# Antibody recognition of a RelE/ParE family toxin

The target is a type II toxin-antitoxin system RelE/ParE family toxin from Cyclobacteriaceae.

Target sequence: MIKSYTVIFNPQVYDDIKDSLAHYRKETKSEILGQRFLKAVRTNIKKLNKNPLNYQIRYRDIRFLEIVPFPHLAHFRVDEENKIVRVEAIIHPVQDPNKWHSKTSL

Starting antibody Fv, numbered sequentially along each chain: VH: QVQLQQPGAELVKPGASVKLSCKASGYTFTYADIHWVKQRPGRGLEWIGRINPYLGSTAYNEKFKSKATLQVDKPSSTAYMQLSSLTSEDSAVYYCARGTSEITTNLAYWGQGTTLTVSS VL: QAVVTQESALTTSPGETVTLTCRSSTGADIDDQFANWVQEKPDHLFTGLIGGTSNRFPGVPARFSGSLIGDKAALTITGGQTEDEAIYFCALFHDDVWVFGGGTKLTVL

A model of the two together, with the target as the first chain:
Amino acid sequence: MIKSYTVIFNPQVYDDIKDSLAHYRKETKSEILGQRFLKAVRTNIKKLNKNPLNYQIRYRDIRFLEIVPFPHLAHFRVDEENKIVRVEAIIHPVQDPNKWHSKTSL
Amino acid sequence: QVQLQQPGAELVKPGASVKLSCKASGYTFTYADIHWVKQRPGRGLEWIGRINPYLGSTAYNEKFKSKATLQVDKPSSTAYMQLSSLTSEDSAVYYCARGTSEITTNLAYWGQGTTLTVSS
Amino acid sequence: QAVVTQESALTTSPGETVTLTCRSSTGADIDDQFANWVQEKPDHLFTGLIGGTSNRFPGVPARFSGSLIGDKAALTITGGQTEDEAIYFCALFHDDVWVFGGGTKLTVL
């Protein structure tokens, strides 16, 4: 294991997750799809422990991780010196891209 | 209102390449993945892969990684699958399919399929 | 190398309820595999019915429902109609890959 990174969340991410859970609860009248969303977040975020630099930079220093099978993107940046991946937001891509930039500003 | 338009047929020679198209309409093209599926008589359905039209990122069934290349053209709202080094085993009907806004990897809306015949 | 298993054929009658099932060989939790059900009618007419195990796609008749039964995903057609005669495929999602079952031919007599 040459490149192992620690993944941390910006506190804003927890609000992003809560918003998605509320959305799925409202749309389905059930907690089930939201629980699957949470599991998908955990499963996909673990991929960032290895080779986070293989993800293309999309804007500024932000890279995207797909939260498959959901449409959401985890916006993250990499601190190579300290081996830290900081997840800044988890956003549904249908939202206005300009809102993404404000959520992930330095 | 969602439509995925595919050419009805393609006839190609062994060893050639072909680029199959899937033109999307009735929704914002970048908001859902495009999937590709192969159907041979008596062999059921095989998932080939998907492409995220916004990111250009792909995922492939391992069986098809060296055979298929998925691409999109955002201005024309068209997805493409290129198949290389064609053999008779590639003769099949190929479908594109689209997910929903809630789970983009779903297989909700299907094109009519393109019948590919690989023949000398 | 997951294998998805479905009944090869089932017969029902108009007005009857029939259940088709779908199981993965991987031993993974079926609840996490986002089962999709797709209908194929003559002339290669494919229509998605159900995704995420139980979510009906827009425009799909209410007689189609998806559920879990034990370790299987299930498609139930309540009050089947003659136009429901078709081949029904399930697809299961695991590790960013979809795998289709062999399809179930439903005959409505």

All structures and binding outcomes described here come from computation, not from experiment.

## Round 1: heavy-chain N106D, light-chain D31E + W98L

With heavy-chain N106D and light-chain D31E + W98L, predicted binding is stronger, and the variant becomes the template. In CDR-L1, Glu31 keeps the salt bridge and backbone hydrogen bond that Asp31 makes with target Arg36, and its longer side chain also packs against the arginine. Position 106 in CDR-H3 and position 98 in CDR-L3 make no lasting target contact before or after.

Meanwhile, heavy-chain Thr104 takes over from Thr105 in hydrogen bonding to the backbone of target Pro69, and also packs against it. This rearrangement may matter, but no single mutation can be credited.

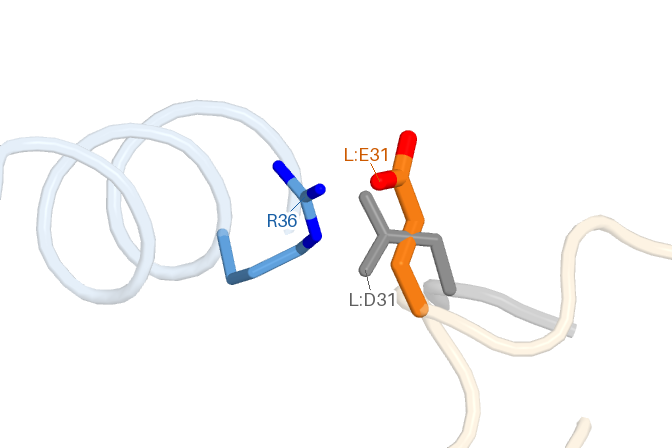
Light-chain D31E beside target Arg36, with the old side chain in gray, the new one in orange and the target in blue. The close-ups each come from a single predicted structure, whose polar contacts are dashed; some don't hold up in repeat predictions, and the text doesn't count them.

## Round 2: heavy-chain D106N + A108D, light-chain L98R

Heavy-chain D106N + A108D with light-chain L98R ranks worse than the template. These positions, in CDR-H3 and CDR-L3, lack steady target contacts in either design, so the contacts do not explain the result. Moving charges around may affect the loops indirectly.

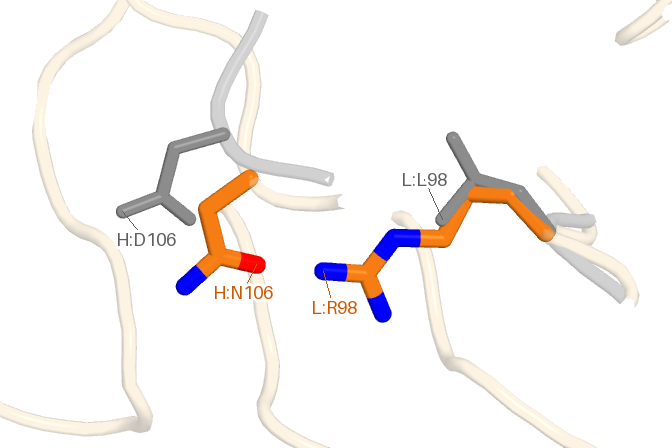
Light-chain L98R and heavy-chain D106N, with no target residue near enough to draw.

## Round 3: heavy-chain T104M

The predicted effect of heavy-chain T104M, in CDR-H3, is negative. Methionine preserves the backbone-to-backbone hydrogen bond with target Pro69, still packs on Pro69 and Pro71, and additionally reaches Phe70. It has no hydroxyl, however, and the threonine's side-chain hydrogen bond to the Pro69 backbone disappears. That polar contact appears to be worth more than the extra packing.

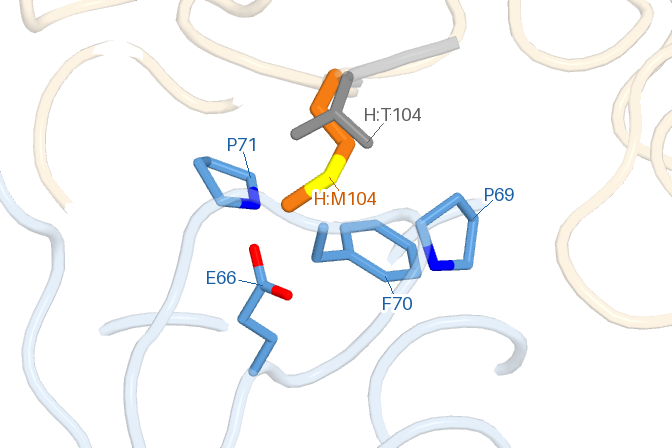
Heavy-chain T104M with target Glu66, Pro69, Phe70 and Pro71.

## Round 4: heavy-chain I103T, light-chain D32Y

Combining heavy-chain I103T with light-chain D32Y makes predicted binding far weaker. In CDR-H3, Ile103 packs on target Leu33 and Pro69, whereas the smaller, more polar threonine rests on Phe70 instead. In CDR-L1, tyrosine packs on target Arg36 and Lys39 but cannot replace the salt bridges that Asp32 makes with them.

Light-chain Glu31 also loses its salt bridge and packing with Arg36, while light-chain Gly52 gains a backbone hydrogen bond to it. Lost charge pairing and reduced hydrophobic contact are both plausible causes.

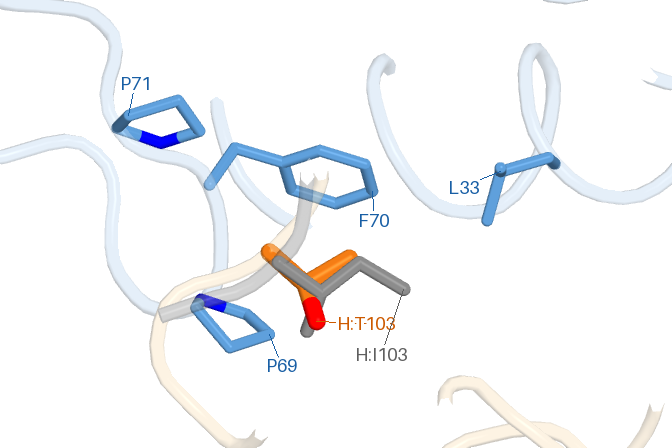
Heavy-chain I103T with target Leu33, Pro69, Phe70 and Pro71.

## Round 5: heavy-chain L55I

Heavy-chain L55I, in CDR-H2, ranks better and is carried forward. Like leucine, isoleucine makes a backbone hydrogen bond to target Arg58 and packs against Arg58, Phe64, Glu66 and Leu73. The new contact comes from its neighbor, heavy-chain Tyr54, which now packs on target Pro93. Isoleucine branches closer to the backbone, which may seat the loop more favorably on this largely hydrophobic patch.

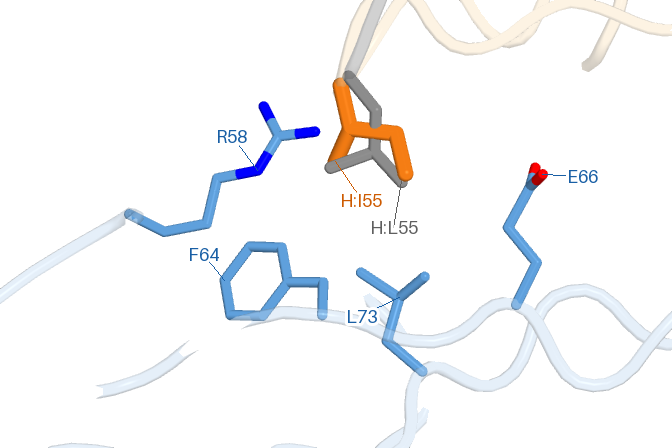
Heavy-chain L55I with target Arg58, Phe64, Glu66 and Leu73.

## Round 6: light-chain D32E + F93S

Light-chain D32E + F93S ranks far worse than the template. Although Glu32 retains the negative charge, it holds none of the contacts of Asp32 with target Arg36 and Lys39. In CDR-L3, serine removes the aromatic ring that packs on target Val68 and Pro69. The antibody adopts a different pose, so the loss at position 32 could be a consequence of that shift and need not mean that glutamate itself is unsuitable.

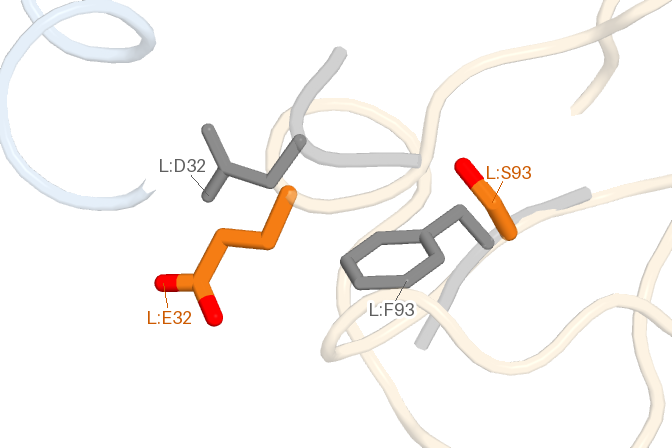
Light-chain D32E + F93S, with the old binder laid onto the new pose and no target residue near enough to draw.

## Round 7: heavy-chain G56D + S101E

Heavy-chain G56D + S101E has a positive predicted effect, and both mutations enter the template. Position 56 in CDR-H2 has no steady target contact as glycine or aspartate. In CDR-H3, Glu101 keeps the backbone hydrogen bond of Ser101 to target His92.

Elsewhere, light-chain Glu31 gains a backbone hydrogen bond to target Arg36. Heavy-chain Glu102 loses hydrogen bonds to target His23 and Tyr24, and heavy-chain Ile103 leaves Leu33. These shifts offer no clear explanation. Added negative charge may suit the nearby target Lys99 and Lys103, although no salt bridge to them appears.

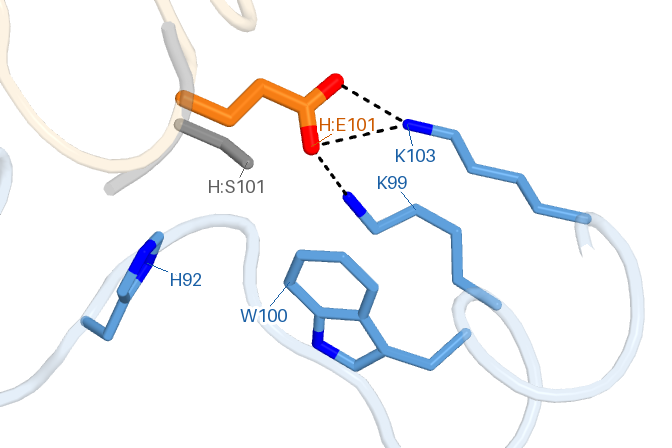
Heavy-chain S101E with target His92, Lys99, Trp100 and Lys103.

## Round 8: heavy-chain E101W

Predicted binding weakens with heavy-chain E101W. Tryptophan retains the backbone hydrogen bond to target His92 and adds packing on His92 and Val94. However, it removes a negative charge near the target lysines, and heavy-chain Glu102 now lies close to the like-charged target Glu27. These electrostatic costs may outweigh the larger contact surface.

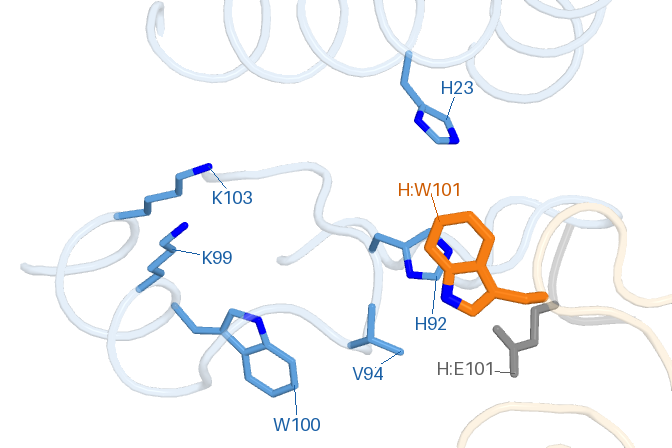
Heavy-chain E101W with target His23, His92, Val94, Lys99, Trp100 and Lys103.

## Round 9: heavy-chain T104P

Heavy-chain T104P has a large negative predicted effect. Proline packs on target Phe70 and Pro71, but has neither a hydroxyl nor a backbone NH, and the residue's hydrogen bonding to Pro69 vanishes. Heavy-chain Glu101 also loses its backbone hydrogen bond to target His92, suggesting a wider disturbance of CDR-H3. Together with the milder loss for methionine, this implies that both the side chain and the backbone of Thr104 contribute.

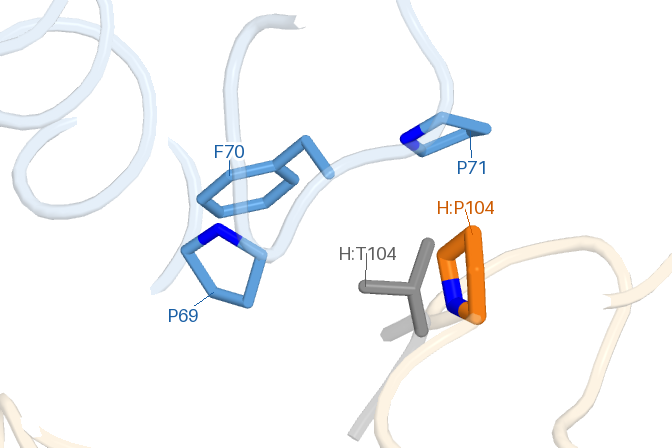
Heavy-chain T104P with target Pro69, Phe70 and Pro71.

## Round 10: light-chain E31D

Reversing an earlier mutation with light-chain E31D leaves predicted binding essentially unchanged, and the template keeps glutamate. At this stage either residue holds target Arg36 only through a backbone hydrogen bond, which plausibly makes side-chain length unimportant. The result cautions against attributing the gain in round 1 to D31E.

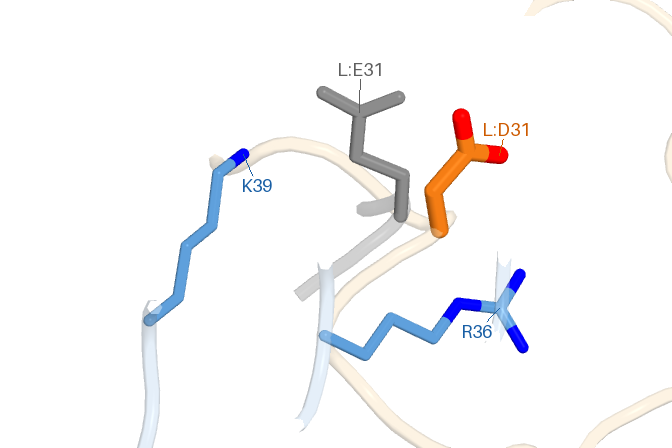
Light-chain E31D with target Arg36 and Lys39.

## Round 11: heavy-chain Y54D, light-chain F34L

With heavy-chain Y54D and light-chain F34L, the design ranks far worse. In the template, Tyr54 of CDR-H2 packs on target Leu73 and Pro93, while Phe34 of CDR-L1 packs on Arg36, Pro69 and Phe70. The variant yields no reliable binding pose, so its contacts cannot be described. Losing aromatic rings at separate parts of the interface is a likely cause, though their individual shares are unknown.

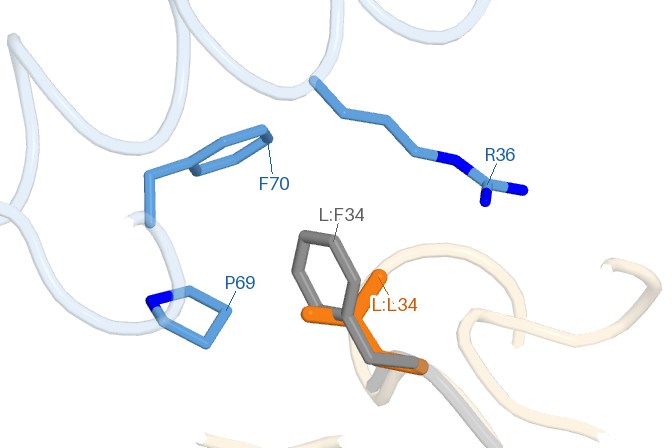
Light-chain F34L with target Arg36, Pro69 and Phe70, the variant laid onto the earlier design's pose.

## Round 12: heavy-chain S57P, light-chain D96L

Heavy-chain S57P paired with light-chain D96L gives far weaker predicted binding. In CDR-H2, the hydrogen bond from Ser57 to target Glu66 gives way to simple packing by proline. In CDR-L3, the salt bridge from Asp96 to target Lys47 is replaced by leucine packing on Val68. Each exchange deprives a charged target residue of a polar partner, probably at a cost. Heavy-chain Glu102 regains hydrogen bonds to target His23 and Tyr24 but also approaches Glu27.

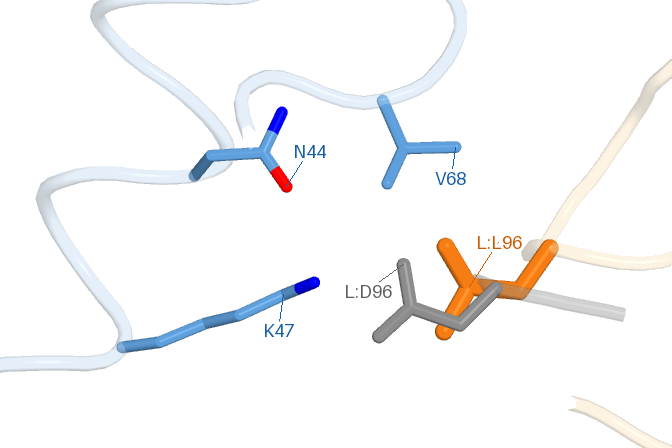
Light-chain D96L with target Asn44, Lys47 and Val68.

## Round 13: heavy-chain E101Q, light-chain D32T + D96G

The predicted effect of heavy-chain E101Q with light-chain D32T + D96G is negative. Gln101 maintains the backbone hydrogen bond to target His92. Thr32 and Gly96 make no lasting target contact, giving up the salt bridges to Lys39 and Lys47, respectively. Every mutation here removes an acid, so reduced charge complementarity is a reasonable inference, without singling out a position.

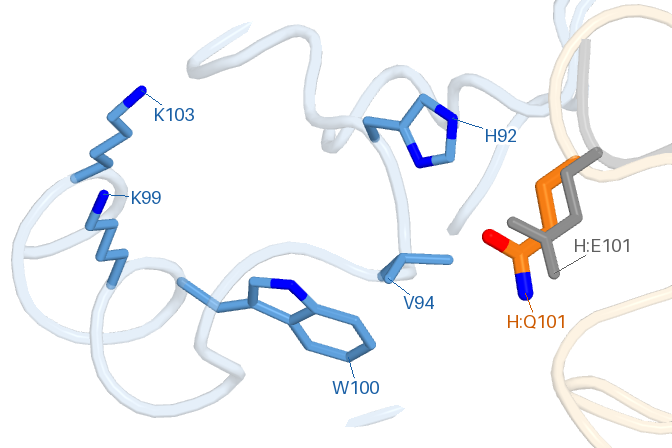
Heavy-chain E101Q with target His92, Val94, Lys99, Trp100 and Lys103.

## Round 14: heavy-chain I103W, light-chain G52D

Heavy-chain I103W with light-chain G52D ranks far worse. Locally, the contacts look attractive: Trp103 extends the isoleucine's packing on target Phe70 to Leu33 and Pro69, and Asp52 in CDR-L2 trades the glycine's backbone hydrogen bond to Arg36 for a salt bridge.

Their neighbors lose packing, however: heavy-chain Thr104 with target Pro71, light-chain Asp32 with Lys39, and light-chain Phe34 with Phe70. One or both larger side chains may be crowding an already close fit.

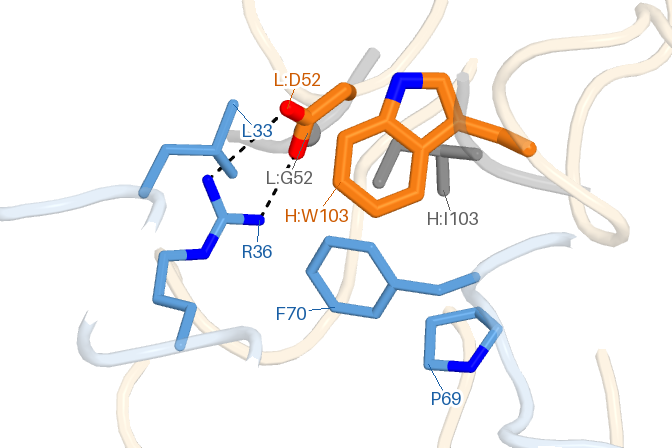
Heavy-chain I103W and light-chain G52D with target Leu33, Arg36, Pro69 and Phe70.

## Round 15: heavy-chain I55L + E102D

Under heavy-chain I55L + E102D, predicted binding is weaker. Leu55 keeps the isoleucine's contacts and packs on target Arg58, which Ile55 no longer does in this template. In CDR-H3, Glu102 only grazes target Pro69, Phe70 and Pro71, whereas Asp102 hydrogen bonds to His23 and Tyr24, packs on Tyr24 and sits near Glu27.

Heavy-chain Ile103 moves from target Phe70 to Leu33, and light-chain Glu31 and Asp32 engage Arg36 more fully. Repulsion from Glu27 may offset these gains, but undoing the favorable mutation of round 5 could also account for the result.

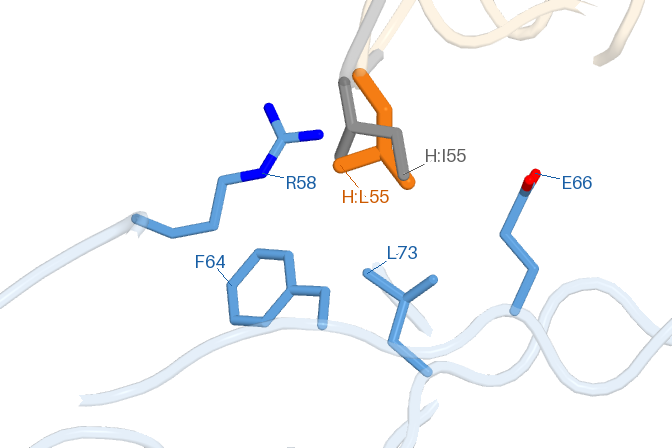
Heavy-chain I55L with target Arg58, Phe64, Glu66 and Leu73.

## Round 16: heavy-chain N52F

Heavy-chain N52F, in CDR-H2, ranks worse. Phenylalanine packs on target Pro93 but forfeits the asparagine's hydrogen bond to Glu66. The like-charge approach of heavy-chain Asp33 to Glu66 disappears, while heavy-chain Glu102 gains packing and a backbone hydrogen bond with target Tyr24 and comes close to Glu27. A polar partner for Glu66 appears more valuable here than another ring.

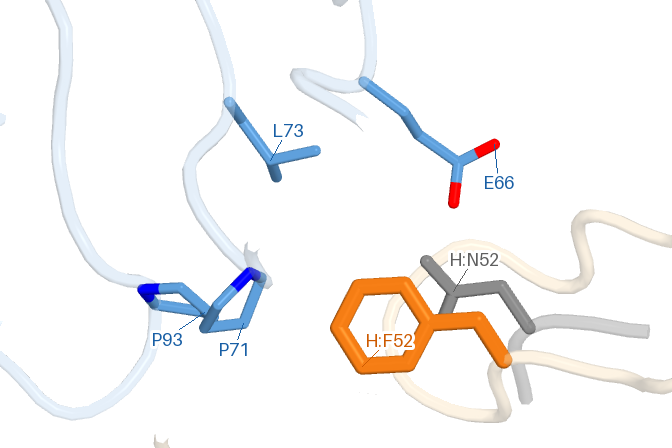
Heavy-chain N52F with target Glu66, Pro71, Leu73 and Pro93.

## The final design

The best design is the template established in round 7, carrying heavy-chain L55I + G56D + S101E + N106D and light-chain D31E + W98L. It ranks far better than the starting antibody, and its interface is predicted with confidence.

Final sequence: VH: QVQLQQPGAELVKPGASVKLSCKASGYTFTYADIHWVKQRPGRGLEWIGRINPYIDSTAYNEKFKSKATLQVDKPSSTAYMQLSSLTSEDSAVYYCARGTEEITTDLAYWGQGTTLTVSS VL: QAVVTQESALTTSPGETVTLTCRSSTGADIEDQFANWVQEKPDHLFTGLIGGTSNRFPGVPARFSGSLIGDKAALTITGGQTEDEAIYFCALFHDDVLVFGGGTKLTVL

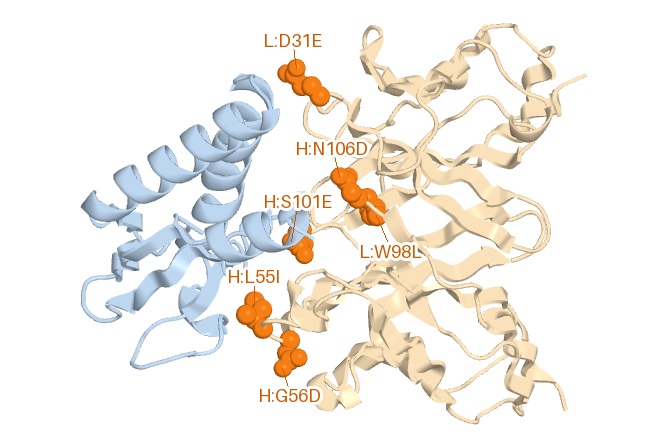
The whole final complex, with the target in pale blue, the binder in pale orange and side chains that differ from the start as orange spheres.

## What the target wants from a binder

At the target loop from Val68 to Pro71, the predictions favor hydrogen bonding surrounded by hydrophobic packing. Heavy-chain Thr104 supplies a hydroxyl and a free backbone NH beside Pro69. Heavy-chain Ile103 and Thr105 and the rings of light-chain Phe34 and Phe93 provide the packing.

Around target Glu66, they favor the polar partners heavy-chain Asn52 and Ser57, alongside the salt bridge from heavy-chain Arg50, which is never varied. The adjoining Phe64, Leu73 and Pro93 surface suits heavy-chain Tyr54 and Ile55, with isoleucine preferred over leucine.

For target Lys39 and Lys47, the favored designs retain light-chain Asp32 and Asp96. Arg36 takes backbone hydrogen bonds from light-chain Gly52 and from either acid at light-chain position 31. Near target His92, glutamate outranks tryptophan at heavy-chain position 101. Support for keeping the aromatic residues, the light-chain aspartates, Gly52, Ser57 and Ile103 comes from combined mutations and is less specific.

The predictions disfavor trading hydrogen bonds or salt bridges for bulk, placing proline at heavy-chain position 104, and enlarging heavy-chain 103 and light-chain 52 together. More tentatively, they favor keeping the acid at heavy-chain position 102 away from target Glu27.